Tuning an antibody against a Bacillales flavoprotein

The starting design is an antibody Fv that sits mainly across a helical stretch of a flavoprotein from Bacillales, with its heavy chain reaching onto the neighbouring strands and loops. The structures and binding effects described here all come from computation, not measurement.

Target: MISKDYKAREISAGELVDFGYKESITGWEQGFNFAKEEGNKWDLNEVSIIPLREDEIMAILSATLVIDGKKLDNVSLFFQTFKKQEKNDWKLIRSYIETGVPKENINKIQFK

Starting design: VH: QVQLQQSGPGLVKPSQTLSLTCAISGDPNAITTSAWNWIRQSPSRGLEWLGRIFYLDRWINDYALSVKSRITINPDTSKNQFSLQLNSVTPEDTAVYYCARSSKPFSLDLDIWGQGTLVTVSS VL: DIQMTQSPSSLSASVGDRVTITCRASQTISYSVAWYQQKPGKAPKLLIYAAESLQSGVPSRFSGSGSGTDFTLTISSLQPEDFATYYCQQSYTKPTFGQGTKVEIK

Backbone model:
Amino acid sequence: MISKDYKAREISAGELVDFGYKESITGWEQGFNFAKEEGNKWDLNEVSIIPLREDEIMAILSATLVIDGKKLDNVSLFFQTFKKQEKNDWKLIRSYIETGVPKENINKIQFK
Amino acid sequence: QVQLQQSGPGLVKPSQTLSLTCAISGDPNAITTSAWNWIRQSPSRGLEWLGRIFYLDRWINDYALSVKSRITINPDTSKNQFSLQLNSVTPEDTAVYYCARSSKPFSLDLDIWGQGTLVTVSS
Amino acid sequence: DIQMTQSPSSLSASVGDRVTITCRASQTISYSVAWYQQKPGKAPKLLIYAAESLQSGVPSRFSGSGSGTDFTLTISSLQPEDFATYYCQQSYTKPTFGQGTKVEIK
């Protein structure tokens, strides 16, 4: 579930773009609906979960498009901050997005 | 500030191919960071989206079902242009044709438009 | 295809009036609606995207609202330069447009 106060920041080709809840919903739907209409799919993977504070975690996800059974060479990395609500429900409150990341760089991520 | 300038013939005979070109200026990197659309407008059908191309590791086409069998949209990155070809035209293809930009590859909002080209299909 | 039905087809209004144009989608499309203004002999101009987001350079008297199937474009105080035809467009899947609403000044 996404918070109405949700904020997103995207880095694409060195350019920074900020947007909110409704723009994010439309953008996600446009990407998913494109894939669905063409018989393609999104490959989504959890990269890591980072506890930030008592009621907040950051999930790092990778997303890439699969066209004609073949993954594209670049992925988008989503740094998604979730805030714990009452009854252990979580809401997405913030995203930071890096696009155009070579997929081989995901295997180079190091946590110590 | 991206600008779009269209070119191509305004008269095409039935059964022939309609060809138009859209030149992109103001940002040399826009052709690979945005999506590039063709739309037409006629009194009988109103505004009709025809298709788009965008680059994600390769050029990807997305065409309206009504014209999918007859349409080709191609990029020309060396000239910072993209083109429309519509085969086997009939008088029903008579319209004003527009090229337009979407700011992101998957976006379908058309934020910058060319000036329009009236194409008449008549013998 | 998702059909977009606009109403009214045309309207007459005076400078300073509040103008409301509606658009209905044939299925739910969340917030995926754009609104365009077109003047005679010109290309359409994007006003609103994502149902309510104002395009850069568009006057604040234009606003959009709605979700699901029912959407509204509002001009809070009509100006002489707002005399035009307005179109909605679904941006949920392969785009389709409403038939347009012509706004005429009385």
């Amino acid at each position: 579930m996404i918070s109405k106060d949700y904020k997103a920041r995207e880095i694409s080709a060195g350019e920074l773009v900020d947007f909110g809840y409704k723009e994010s919903i439309t953008g996600w739907e446009q990407g998913f609906n494109f894939a669905k209409e063409e018989g393609n799919k999104w490959d989504l993977n959890e990269v890591s979960i980072i506890p930030l504070r008592e009621d907040e975690i950051m999930a790092i996800l990778s997303a890439t498009l699969v066209i004609d059974g073949k993954k594209l060479d670049n992925v988008s990395l989503f740094f998604q901050t979730f805030k714990k609500q009452e009854k252990n429900d979580w809401k997405l409150i913030r995203s930071y997005i890096e696009t155009g990341v070579p997929k081989e760089n995901i295997n180079k991520i190091q946590f110590k | 500030q991206v600008q779009l300038q269209q070119s191509g013939p305004g008269l095409v005979k039935p059964s022939q191919t309609l060809s138009l070109t859209c030149a992109i200026s103001g940002d040399p990197n826009a052709i690979t960071t945005s999506a590039w659309n063709w739309i037409r407008q006629s009194p009988s059908r109103g505004l009709e989206w025809l298709g788009r191309i965008f680059y994600l590791d390769r050029w990807i086409n997305d065409y309206a079902l009504s014209v999918k069998s007859r349409i080709t949209i191609n990029p020309d990155t060396s000239k910072n242009q993209f083109s429309l070809q519509l085969n086997s035209v009939t008088p029903e293809d008579t319209a004003v044709y527009y090229c337009a930009r979407s700011s992101k590859p998957f976006s379908l909002d058309l934020d910058i438009w060319g000036q329009g080209t009236l194409v008449t299909v008549s013998s | 295809d998702i059909q977009m039905t606009q109403s009214p087809s045309s309207l007459s209004a005076s400078v300073g009036d509040r103008v409301t144009i509606t658009c209905r989608a044939s299925q739910t499309i969340s917030y995926s609606v754009a609104w365009y203004q077109q003047k005679p002999g010109k290309a359409p101009k994007l006003l609103i995207y994502a149902a309510e987001s104002l395009q850069s350079g568009v006057p604040s008297r234009f606003s959009g609202s709605g979700s699901g199937t029912d959407f509204t474009l509002t001009i809070s105080s009509l100006q002489p330069e707002d005399f035009a035809t307005y179109y909605c467009q679904q941006s949920y899947t392969k785009p389709t447009f409403g038939q347009g609403t012509k706004v005429e000044i009385k």

Numbering runs sequentially along each chain. Binder residues are labelled heavy or light, and their contact partners belong to the target. The light chain follows the helical surface from Tyr21 to Glu38, while heavy CDR-H2 and CDR-H3 meet a hydrophobic patch formed by Phe34, Trp42, Leu65, Ile67 and Leu72. Each round mutates the best design so far, called the template.

In round 1, introducing light Tyr31Asn and light Ser91Tyr is predicted to lower binding sharply. Light Tyr31 in CDR-L1 lies against Tyr21, Lys22 and Ile25, and asparagine trades all that for a hydrogen bond to Thr26. In CDR-L3, the new tyrosine rests against Thr26 and Gln30 but loses serine's side-chain bond to Gln30. Lost aromatic packing and added bulk are both plausible causes, and neither mutation is kept.

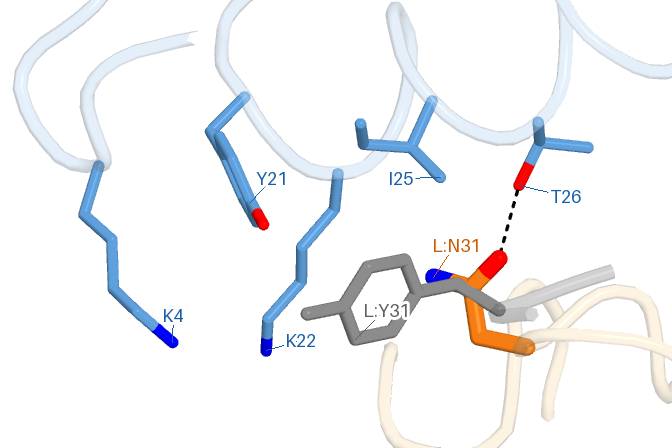
Light Tyr31Asn with target Tyr21, Lys22, Ile25 and Thr26, showing the old side chain in gray, the new one in orange and the target's residues in blue. Only one of the repeated predictions is pictured each time, with dashes for its possible hydrogen bonds; some don't hold up in repeat predictions, and the text doesn't count them.

In round 2, heavy Leu56Tyr is predicted to bind better than the template. Leucine at this CDR-H2 position touches only Leu72. Tyrosine also reaches Trp42 and Leu65 and hydrogen bonds to Ser76, so its ring seems to fill out the hydrophobic patch while its hydroxyl finds a polar partner. This becomes the template.

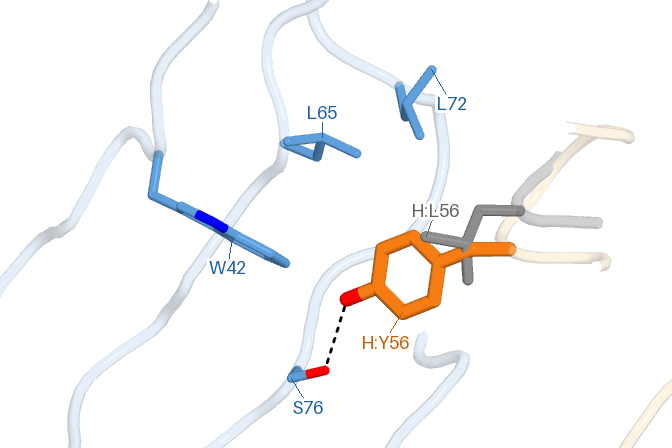
Heavy Leu56Tyr with target Trp42, Leu65, Leu72 and Ser76.

Round 3's variant, heavy Tyr56Arg with heavy Asp57Glu, is expected to bind the target worse. Arginine only grazes Trp42 and Leu72 and gives up Leu65 and Ser76, whereas glutamate largely preserves aspartate's contacts with Leu72, Asp73 and Asn74. Swapping a ring for a charge in hydrophobic surroundings is the likelier culprit, though the pairing prevents a firm verdict. The template stands.

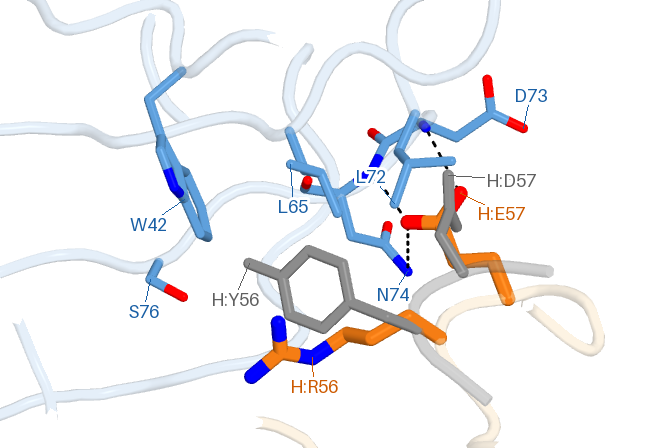
Heavy Tyr56Arg and Asp57Glu with target Trp42, Leu65, Leu72, Asp73, Asn74 and Ser76.

Round 4 computes essentially unaltered binding for light Ser91Ala. The side-chain hydrogen bond to Gln30 disappears while the backbone bond survives, suggesting that the hydroxyl is dispensable. With nothing gained, serine stays.

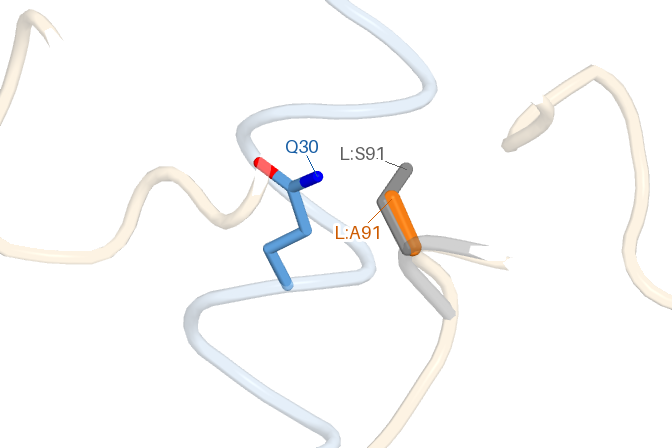
Light Ser91Ala with target Gln30.

If heavy Asp109Tyr is engineered in, as in round 5, the target is predicted to find the antibody much the same partner. This CDR-H3 aspartate hardly reaches Gln30, and tyrosine adds a hydrogen bond to Thr26. Elsewhere light Ser32 gains a bond to Glu29 and light Thr93 slips off Asn33, so the changes may cancel. The mutation is left out.

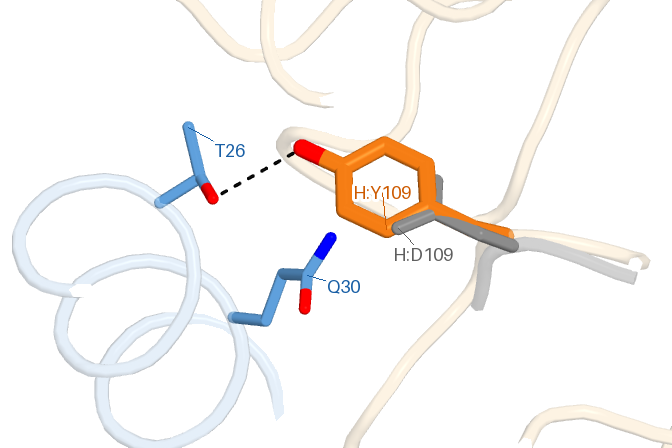
Heavy Asp109Tyr with target Thr26 and Gln30.

Introducing heavy Leu108Glu and light Ser32Thr in round 6 lowers predicted binding. Heavy position 108 in CDR-H3 only brushes Gln30 with either side chain, while the CDR-L1 threonine turns faint contacts with Thr26 and Glu29 into packing against Thr26. These contacts do not explain the drop, though extra negative charge may be unwelcome near such an acidic surface. Both are discarded.

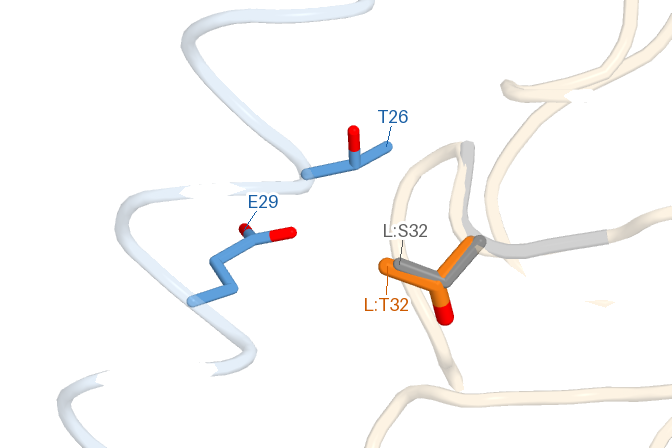
Light Ser32Thr with target Thr26 and Glu29.

Against the template, round 7's heavy Asp57Tyr and heavy Ser107Tyr give far worse predicted binding. Heavy Asp57 hydrogen bonds to the Asp73 backbone and to Asn74. Tyrosine abandons those bonds, keeps touching Leu72 and Asn74, and bonds to the Gly100 backbone instead. In CDR-H3, a serine that skims Gln30 becomes a ring pressed against Gly27. The broken bonds or crowding beside the helix could be responsible, and the template is unchanged.

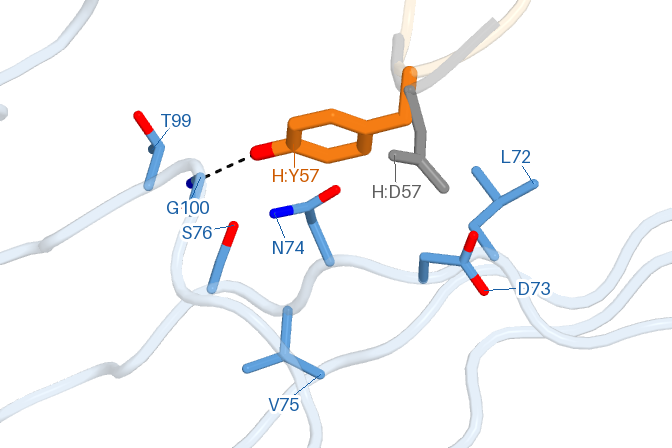
Heavy Asp57Tyr with target Leu72, Asp73, Asn74 and Gly100.

The round 8 variant, light Ser91Arg with light Tyr92Asp, binds worse in the model. Arginine loses the hydrogen bonds to Gln30, including the backbone bond that alanine preserved. Aspartate keeps the backbone bond to Asn33 and adds a side-chain one, but surrenders tyrosine's packing against Glu29 and Asn33 and brings negative charge to an acidic helix. Either change could hurt, and neither is carried forward.

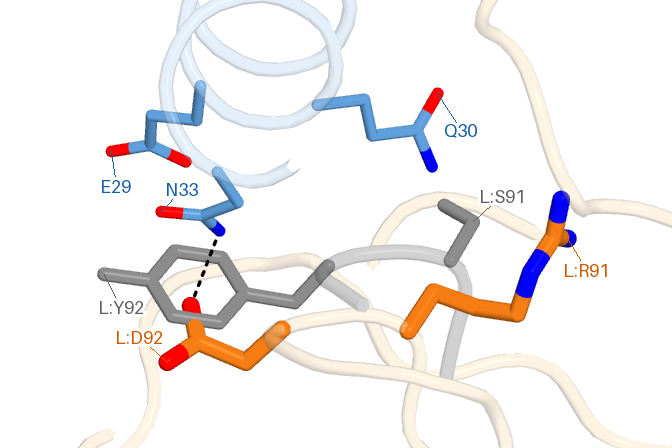
Light Ser91Arg and Tyr92Asp with target Glu29, Gln30 and Asn33.

For round 9's heavy Arg58Ile and heavy Ile60Leu, the computed result is tighter binding. The CDR-H2 partners stay the same: Leu72 for position 58, and Phe34 and Ile67 for position 60. Heavy Tyr56 even loses Leu72, and heavy Phe106 loses Leu65, so the contacts offer no clear explanation. Removing a charge beside the hydrophobic patch may help, as may leucine's different shape. The pair enters the template together.

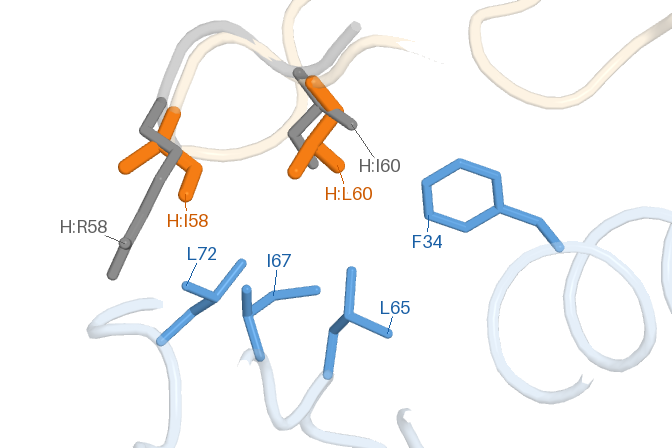
Heavy Arg58Ile and Ile60Leu with target Phe34, Leu65, Ile67 and Leu72.

With heavy Asp57Gln in round 10, the target should meet an essentially unchanged partner, according to the prediction. Glutamine removes the negative charge near Asp73 and keeps the bonds to the Asp73 and Asn74 backbone, but loses the one to Asn74's side chain. Relief from repulsion may offset that loss. Aspartate remains.

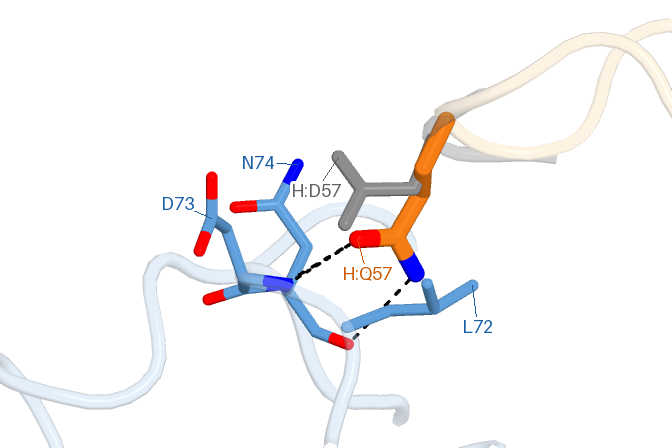
Heavy Asp57Gln with target Leu72, Asp73 and Asn74.

Introducing heavy Asp57Gln with light Ser30Thr in round 11 is expected to leave binding about where it is. Glutamine behaves as before. The CDR-L1 threonine retains serine's hydrogen bond to Glu29 and adds packing there, while heavy Lys104 loses its salt bridge to Glu10. The extra methyl group brings no evident net benefit, and the template stays.

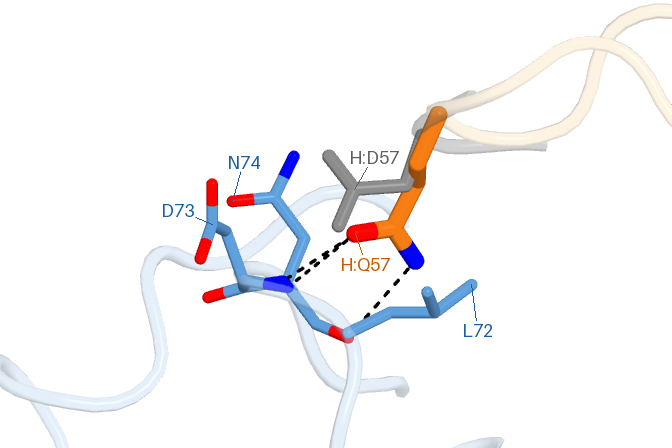
Heavy Asp57Gln with target Leu72, Asp73 and Asn74.

In round 12, heavy Ser107Ala matches the template in predicted binding. Both small side chains make only glancing contact with Gln30. Light Ser91 loses its side-chain bond to that residue, apparently at little cost, as in round 4. Alanine is not adopted.

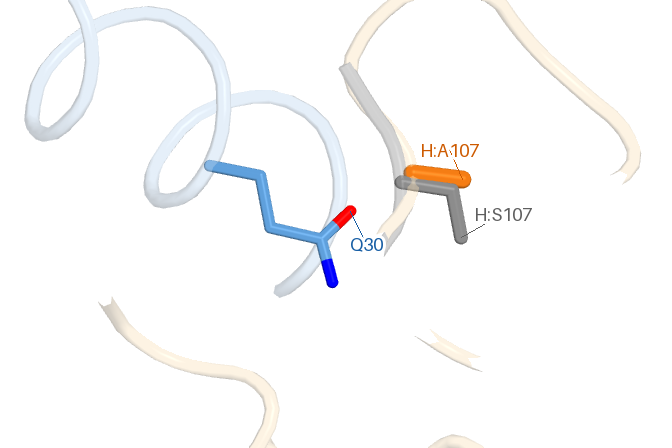
Heavy Ser107Ala with target Gln30.

The round 13 variant, heavy Asp57Gln with light Lys94Arg, is modelled to bind about as well. Glutamine again holds the target backbone, and the CDR-L3 arginine adds a salt bridge to Glu37 alongside the existing one to Glu38. However, heavy Tyr56 loses its bond to Ser76 and heavy Lys104 its bridge to Glu10, perhaps cancelling the gain. Neither mutation is kept.

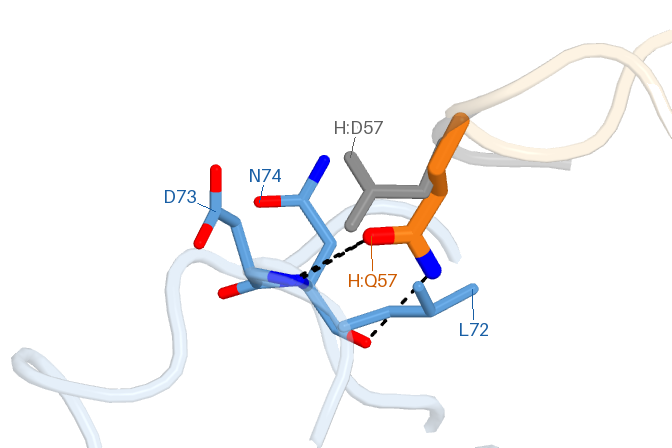
Heavy Asp57Gln with target Leu72, Asp73 and Asn74.

Round 14 computes little change in binding for heavy Thr32Ile. Neither side chain at this CDR-H1 position makes lasting contact with the target, which probably explains the indifference. Threonine stays.

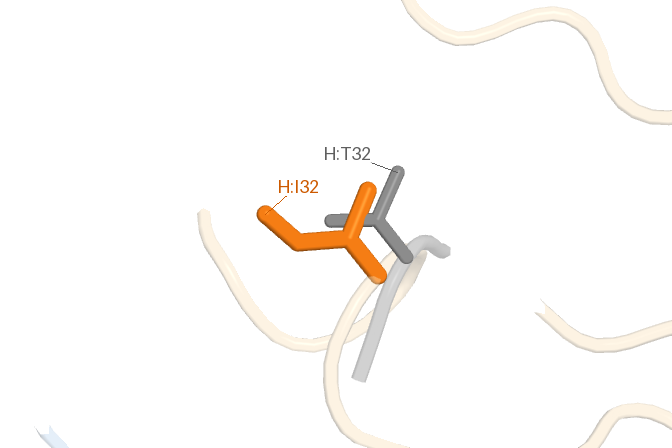
Heavy Thr32Ile, with no target residue close enough to be drawn.

The best design overall is the round 9 template, carrying heavy Leu56Tyr, Arg58Ile and Ile60Leu with the original light chain. It is predicted to bind better than the start, with moderate confidence in the modelled interface.

Final design: VH: QVQLQQSGPGLVKPSQTLSLTCAISGDPNAITTSAWNWIRQSPSRGLEWLGRIFYYDIWLNDYALSVKSRITINPDTSKNQFSLQLNSVTPEDTAVYYCARSSKPFSLDLDIWGQGTLVTVSS VL: DIQMTQSPSSLSASVGDRVTITCRASQTISYSVAWYQQKPGKAPKLLIYAAESLQSGVPSRFSGSGSGTDFTLTISSLQPEDFATYYCQQSYTKPTFGQGTKVEIK

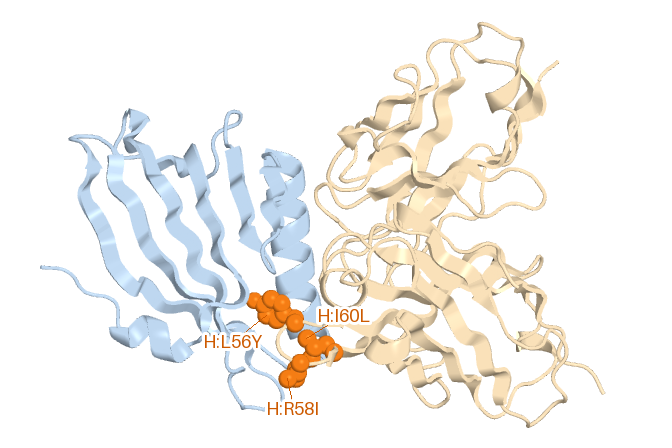
The final complex, with the target in pale blue, the binder in pale orange and side chains that differ from the start as orange spheres.

The predictions favor covering this target's hydrophobic patch with aromatic and aliphatic side chains. The clearest case is tyrosine at heavy 56, reaching Trp42, Leu65 and Ser76. Isoleucine at heavy 58 and leucine at heavy 60 are favored as a pair, while heavy Phe54 and Phe106, never varied, cover Phe34. At heavy 57, aspartate and glutamine both serve, each bonding to the backbone around Asp73.

Along the helical surface, the predictions favor keeping tyrosines at light 31 and 92 and a small residue at light 91, with lysine or arginine at light 94 facing Glu38. Avoid arginine at heavy 56, bulk at light 91, tyrosines at heavy 57 and 107, and new acids at heavy 108 or light 92, bearing in mind that each of these warnings comes from paired mutations.